The target is the SEC7 domain of brefeldin A-inhibited guanine nucleotide-exchange protein 1 from Arabidopsis thaliana.

Target sequence: TLEQRRAYKIERQKGVTLFNRKPSKGIEFLISSKKVGNSPDEVVSFLRNTTGLNATMIGDYLGEREDFPMKVMHAYVDSFDFKEMNFGEAIRFFLRGFRLPGEAQKIDRIMEKFAERFCKCNPNSFSSADTAYVLAYSVIMLNTDAHNIMVKEKMTKADFIRNNRGIDDGKDLPEEYLGALYDQVVIN

Starting minibinder: MSIDEEIIEDLAEVLDPDASLSEPERHLILLKYKKIVGMKKLQKLFRKVAKAMGSDDLDDDELDEKLERRLYKAKFDIVPF

Computed backbone of the complex, before any changes:
């Protein structure tokens, strides 16, 4: 009935409001009240498709180390198709939907899974997913260094290349590749 | 140059407050080498460099805790892409 549809929308909005304050509590409420299904994939659909979710709170939730949020983060990352995207394009596309948290442990968990997914979508891009993982982390740090006006001494292209030496199973990625990635991140 | 020597040189820069490395760069170097050589070997080399650079008043547990804080307790103002 019309009254049932209004009650549903009011309760769902209550869950969204709670999510924006305490993400885990919001998700628990939405699942227990039957507004969101209880599988990781259904929570991913909620996170990716619901207007009004705070991007920082999405990031905080995806970075949580508890079992269920971790499964959601894995499903969230696995829902992306990075085929035919270069590494810089993929990172930008992936991070458009949420704010990456600032805690190093959370960045690590999210970007390690990103790197695994990227390599599955683009086999033979790197010697291993470990290479992609370190490179992903270095791109995140470069973006922060380059675009934070409080950083007085910026990482140069030479610095970025040096910081990534040895990451490809003991060998270096091509300098032209790293240089192009640097330019892509710094210019944009 | 051996990988150990490379790590030692980079760790010396990470621990040098006058080096021209940003805090994100310092963190990245530690993360990279943790991944390449593992936490145990990184701890061993970190202790060696820290003691050589003047932290010889800290014991191994204190040095291990310092490395752990730099790796896992760091927090950054991440700029959106």
């Amino acid at each position: 009935t019309l009254e049932q549809r209004r009650a549903y929308k009011i309760e769902r909005q209550k869950g969204v409001t709670l999510f924006n304050r305490k993400p885990s509590k919001g998700i628990e409420f939405l699942i227990s009240s039957k507004k969101v299904g209880n599988s990781p994939d259904e929570v991913v659909s909620f996170l990716r498709n619901t207007t009004g979710l705070n991007a920082t709170m999405i990031g905080d939730y995806l970075g949580e180390r508890e079992d269920f949020p971790m499964k959601v983060m894995h499903a969230y990352v696995d829902s992306f198709d990075f085929k035919e995207m270069n590494f810089g394009e993929a990172i930008r596309f992936f991070l458009r939907g949420f704010r990456l948290p600032g805690e190093a442990q959370k960045i690590d968990r999210i970007m390690e899974k990103f790197a695994e997914r990227f390599c599955k979508c683009n086999p033979n891009s790197f010697s291993s997913a470990d290479t992609a993982y370190v490179l992903a982390y270095s791109v995140i740090m470069l973006n922060t260094d380059a675009h934070n006006i409080m950083v007085k001494e910026k990482m140069t292209k030479a610095d970025f290349i040096r910081n990534n030496r040895g990451i490809d199973d003991g060998k270096d990625l091509p300098e032209e590749y790293l240089g192009a990635l640097y330019d892509q991140v710094v210019i944009n | 140059m051996s990988i150990d020597e490379e790590i030692i040189e980079d760790l010396a820069e990470v621990l040098d407050p006058d080096a021209s490395l940003s805090e994100p760069e310092r963190h990245l170097i530690l993360l990279k080498y943790k991944k390449i050589v593992g936490m145990k070997k990184l701890q061993k080399l970190f202790r060696k460099v820290a003691k050589a650079m003047g932290s010889d008043d800290l014991d191994d547990d204190e040095l291990d805790e310092k490395l752990e804080r730099r790796l896992y307790k760091a927090k950054f103002d991440i700029v959106p892409f």

All structures and changes in binding are computed predictions, unconfirmed by measurement.

The first mutant, Glu25Tyr in binder helix 2, is predicted to bind worse than its parent, the starting design. Tyrosine keeps the glutamate's contact with target Met155 and hydrogen bond to Asn163, and removes a negative charge near target Asp159. These contacts do not explain the decline, although binder Lys32 loses a hydrogen bond to the backbone of target Arg165.

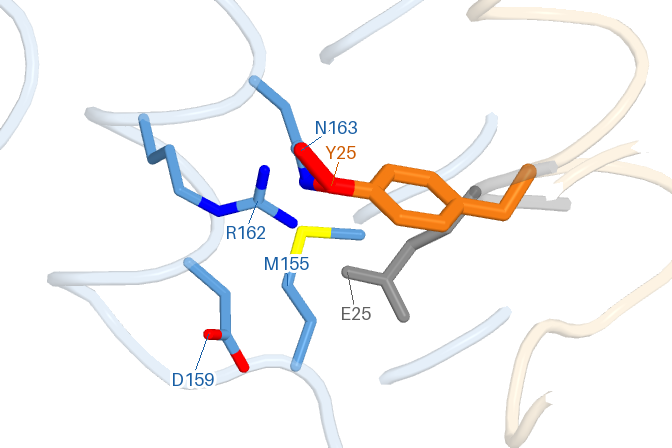
Glu25Tyr, with the old side chain gray, the new one orange, and target Met155, Asp159, Arg162 and Asn163 blue. The close-ups each come from a single predicted structure, whose polar contacts are dashed; the description keeps to bonds found in a majority of the models.

The loop edits Ser22Tyr and Pro80Trp together greatly reduce predicted binding. Tyr22 rests against target Asp145 and Val151 without serine's hydrogen bond to Asp145, while Trp80 meets target Ala55 instead of Arg99. Either site may prefer a small residue, and neither edit is kept.

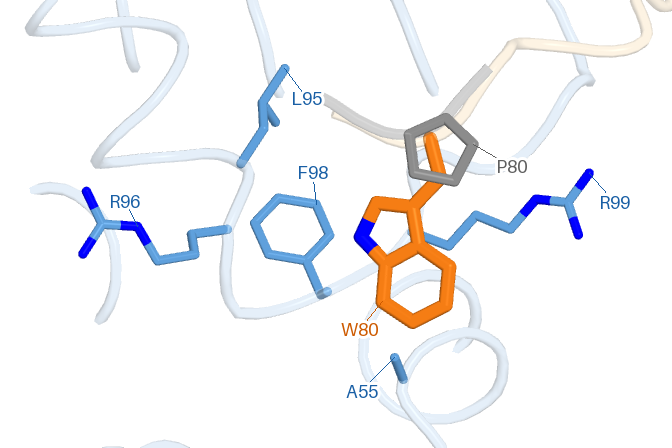
Pro80Trp with target Ala55, Leu95, Arg96, Phe98 and Arg99.

Ser20Lys with His27Phe outperforms in silico and becomes the parent. In helix 2, Phe27 gives up histidine's hydrogen bond to target Tyr137 but stays against that ring and also reaches target Ala104. Lys20, in a loop, has no lasting partner, so better nonpolar packing at position 27 is the likelier cause, though the edits are not separated.

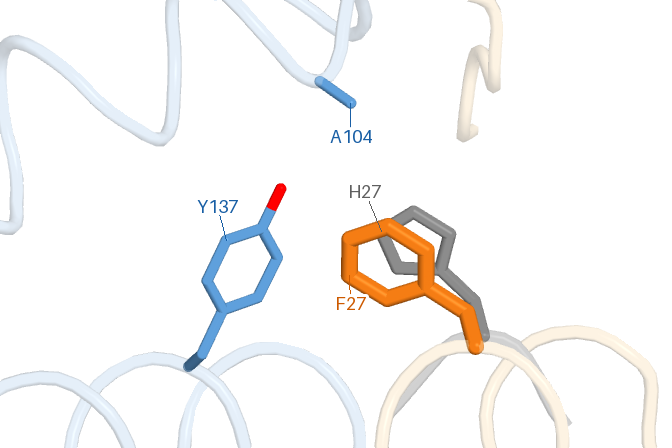
His27Phe with target Ala104 and Tyr137.

The Glu25Ala and Phe81Leu mutant is predicted to bind worse and is dropped. Ala25 cannot hydrogen bond to target Asn163 and only grazes Met155. At the binder's C terminus, Leu81 retains target Ile91, Arg92 and Asn143 but loses the ring's contacts with Leu95, Val139 and Ile140. Either loss could contribute.

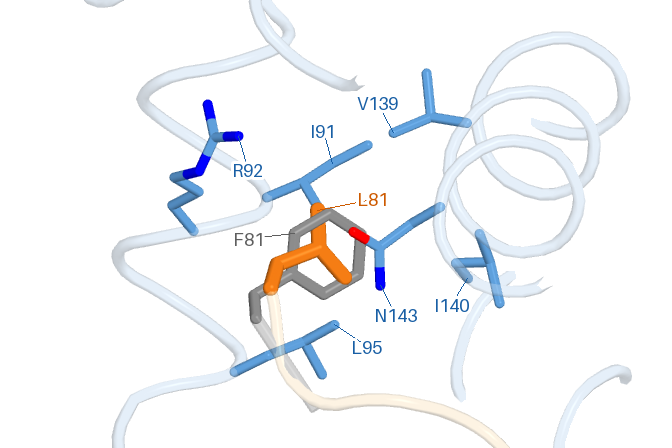
Phe81Leu with target Ile91, Arg92, Leu95, Val139, Ile140 and Asn143.

With Lys35Arg and Ala74Pro, predicted binding is essentially unchanged, and the parent stays. Arg35 in helix 2 reproduces lysine's salt bridges to target Glu112 and Asp130 and its packing against Tyr133 and Val134. The binder's loop loses a backbone hydrogen bond to target Ala104 when proline enters, with no evident net cost.

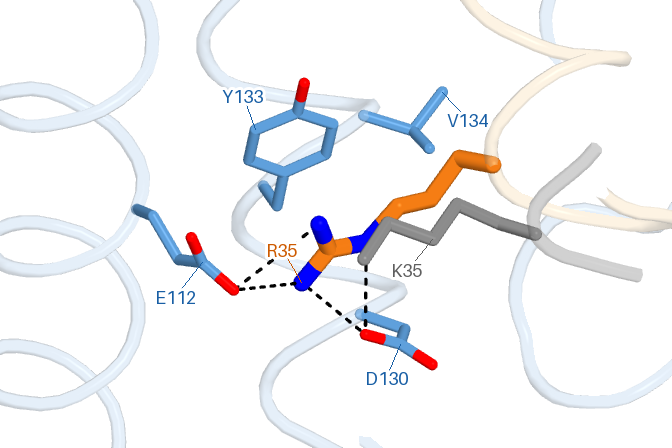
Lys35Arg with target Glu112, Asp130, Tyr133 and Val134.

Glu25Lys alone underperforms the parent in silico. A positive charge might seem suited to the neighborhood of target Asp159, but lysine forms no salt bridge there. It lies against target Asn163 without glutamate's hydrogen bond and loses Met155, suggesting that these contacts outweigh any relief of repulsion.

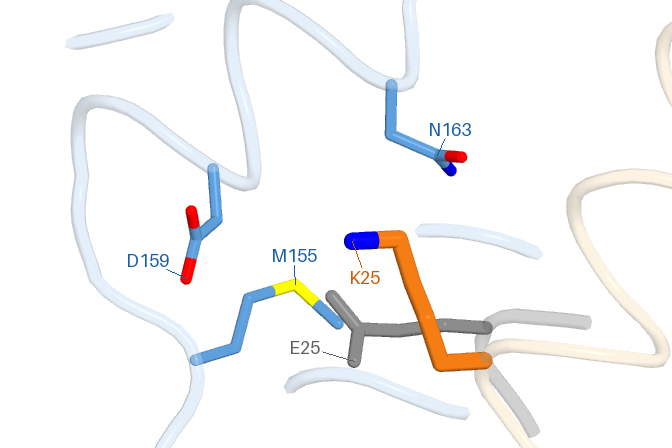
Glu25Lys with target Met155, Asp159 and Asn163.

Combining the reversion Phe27His with Phe81Leu reduces predicted binding, so neither is retained. His27 recovers its hydrogen bond to target Tyr137 but loses Ala104, and Leu81 again falls short of target Leu95, Val139 and Ile140. The result fits a preference for phenylalanine at position 27 without isolating it.

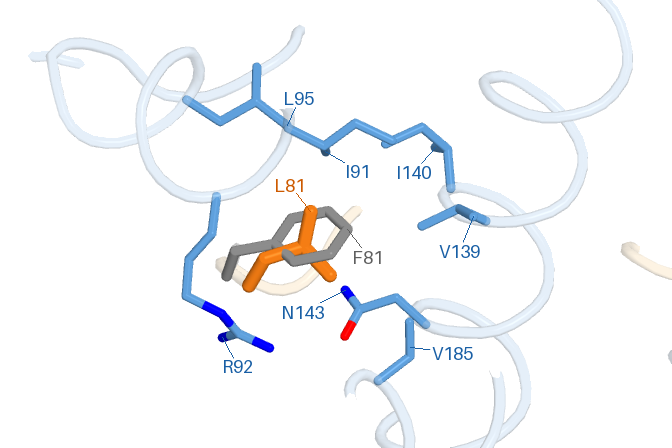
Phe81Leu with target Ile91, Arg92, Leu95, Val139, Ile140, Asn143 and Val185.

Leu71Ile with Phe81Leu is predicted to bind slightly worse, leaving the parent in place. Binder position 71, in helix 4, only brushes target Ala104 with either side chain. Leu81 here touches target Leu95 and Asn143 but misses Ile91, Val139 and Ile140, and this thinner hydrophobic packing may account for the small decline.

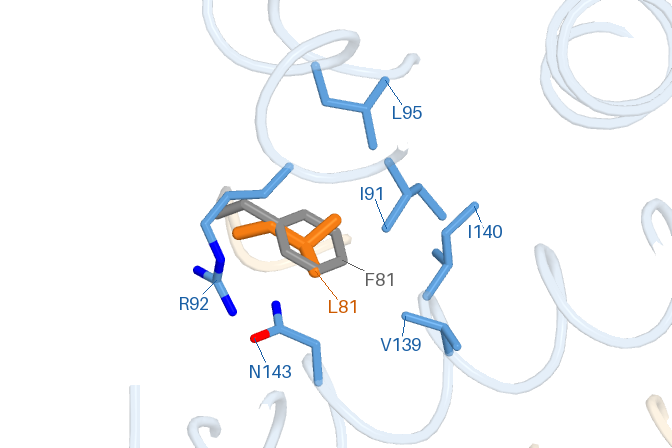
Phe81Leu among target Ile91, Arg92, Leu95, Val139, Ile140 and Asn143.

The mutant carrying Tyr33Leu and Phe81Ile underperforms by a wide margin in silico and is discarded. In helix 2, Leu33 loses tyrosine's marginal contact with target Arg165. Ile81 keeps packing against target Arg92, Ile140 and Asn143, but loses Ile91, Leu95, Val139 and the hydrogen bond from its own backbone to Arg92. A β-branched residue may sit poorly here, or Tyr33 may support the binder's fold.

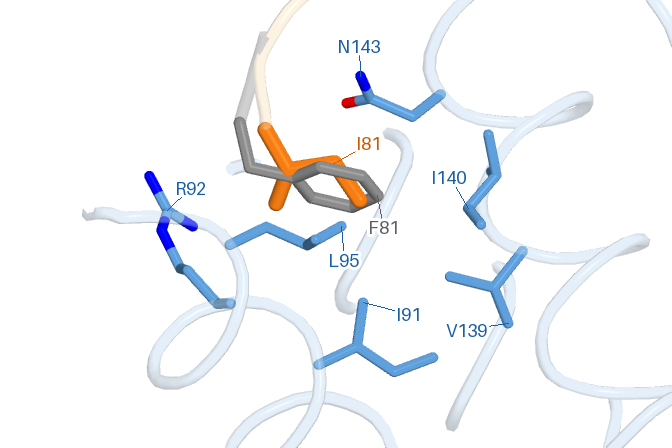
Phe81Ile with target Ile91, Arg92, Leu95, Val139, Ile140 and Asn143.

For Leu28Asn, in helix 2, predicted binding is reduced and the parent stands. Leucine covers target Tyr137, Ser138 and Met141, whereas asparagine reaches only Met141. A polar amide probably makes a poor partner for this largely nonpolar face of the target helix.

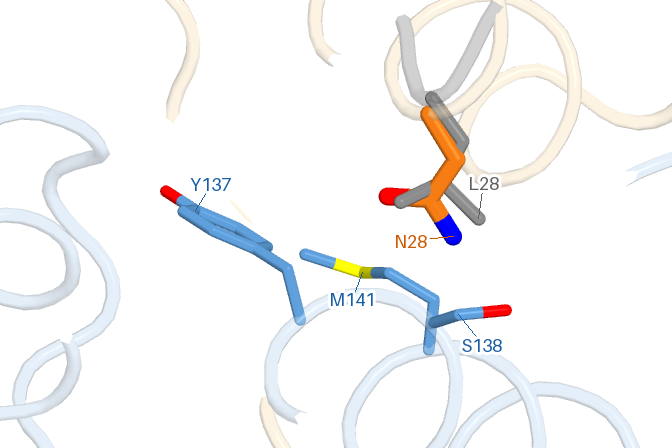
Leu28Asn with target Tyr137, Ser138 and Met141.

Lys35Arg with Glu68Asp performs about as well as the parent in silico and is not carried forward. Arg35 adds a salt bridge to target Asp108 alongside those to Glu112 and Asp130, while binder position 68 in helix 4 has no persistent target contact before or after. Lysine appears to serve this acidic patch adequately.

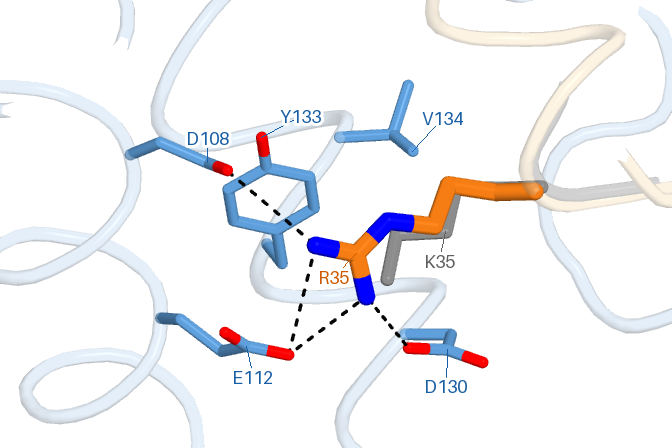
Lys35Arg with target Asp108, Glu112, Asp130, Tyr133 and Val134.

Leu21Met with Phe81Leu improves predicted binding, and both edits enter the parent. Binder loop position 21 merely trades a glancing contact with target Arg162 for one with Glu153. Leu81 packs less extensively than phenylalanine, against target Ile91 and Asn143, although its backbone gains a hydrogen bond to target Asn188. Elsewhere, binder Ser22 gains a hydrogen bond to target Asp145, and binder Glu25 a salt bridge to target Arg162. Because the earlier Leu81 mutants underperform, Met21 may help by repositioning its loop, but its direct contacts do not explain the gain.

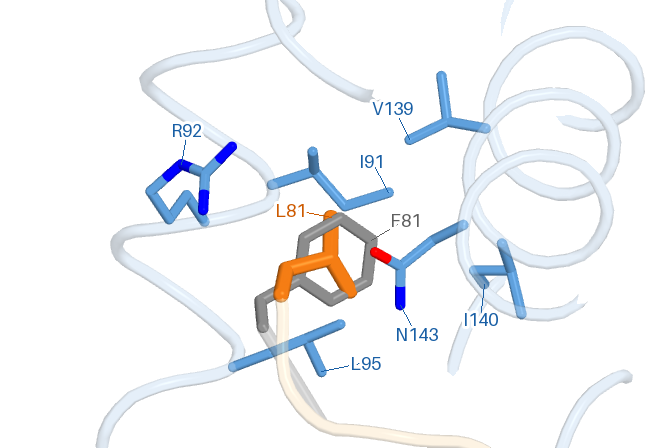
Phe81Leu beside target Ile91, Arg92, Leu95, Val139, Ile140 and Asn143.

The single edit Leu28Phe is predicted to bind better and is adopted into the parent. Phenylalanine preserves leucine's contacts with target Tyr137, Ser138 and Met141 and extends to Val134, Asn163 and Asn164. The larger ring appears to fill space between the target helix and the neighboring loop, consistent with the decline seen for the smaller, polar asparagine.

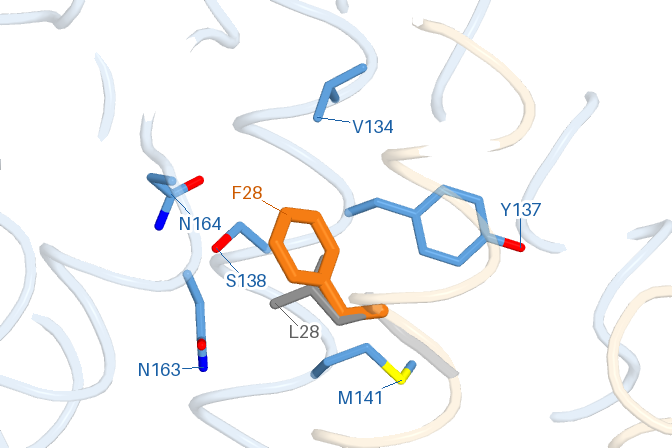
Leu28Phe with target Val134, Tyr137, Ser138, Met141, Asn163 and Asn164.

Glu25Ser with Phe28Tyr leaves predicted binding about the same, so the parent is retained. Tyr28 maintains the ring's packing and adds a hydrogen bond to target Asn164. Ser25 replaces a like-charge approach to target Asp145 with a hydrogen bond, but gives up target Met155 and Asn163. The edits may each be neutral or may offset one another.

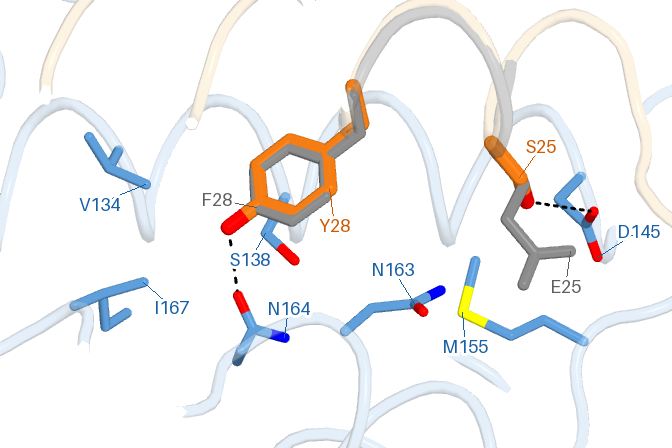
Phe28Tyr and Glu25Ser with target Val134, Ser138, Asp145, Met155, Asn163, Asn164 and Ile167.

The best design overall carries Ser20Lys, Leu21Met, His27Phe, Leu28Phe and Phe81Leu. It is predicted to bind far better than the starting design, and its interface is modelled with confidence.

Final sequence: MSIDEEIIEDLAEVLDPDAKMSEPERFFILLKYKKIVGMKKLQKLFRKVAKAMGSDDLDDDELDEKLERRLYKAKFDIVPL

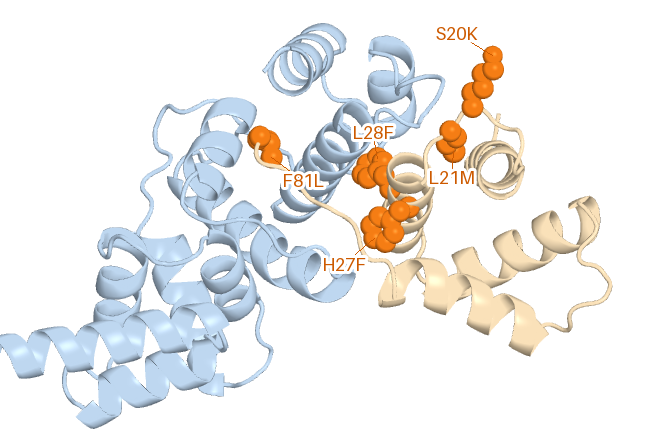
The whole final complex, with the target pale blue, the binder pale orange and side chains that differ from the start as orange spheres.

The predictions favor a binder whose helix 2 lays aromatic side chains against the target surface around Tyr137 and Met141. The clearest evidence is for phenylalanine at binder position 28, with support from paired edits for another at 27. Around this core, the favored design has Glu25 hydrogen bonding to target Asn163, Lys32 bonding to the target backbone at Asn163 and Arg165, and a positive charge at binder position 35 facing target Asp130, where lysine and arginine seem equivalent.

The binder's tail supplies the other main contact region, with backbone hydrogen bonds, Ile78 against target Leu100, Ile107 and Ile140, and phenylalanine or leucine at position 81, the latter favored only alongside Met21. The predictions disfavor asparagine at binder position 28 and tyrosine or lysine at 25. They weigh heavily against Tyr22 with Trp80 and Leu33 with Ile81, though only as pairs. Broader nonpolar packing from helix 2 tracks predicted improvement more reliably than an added salt bridge or hydrogen bond.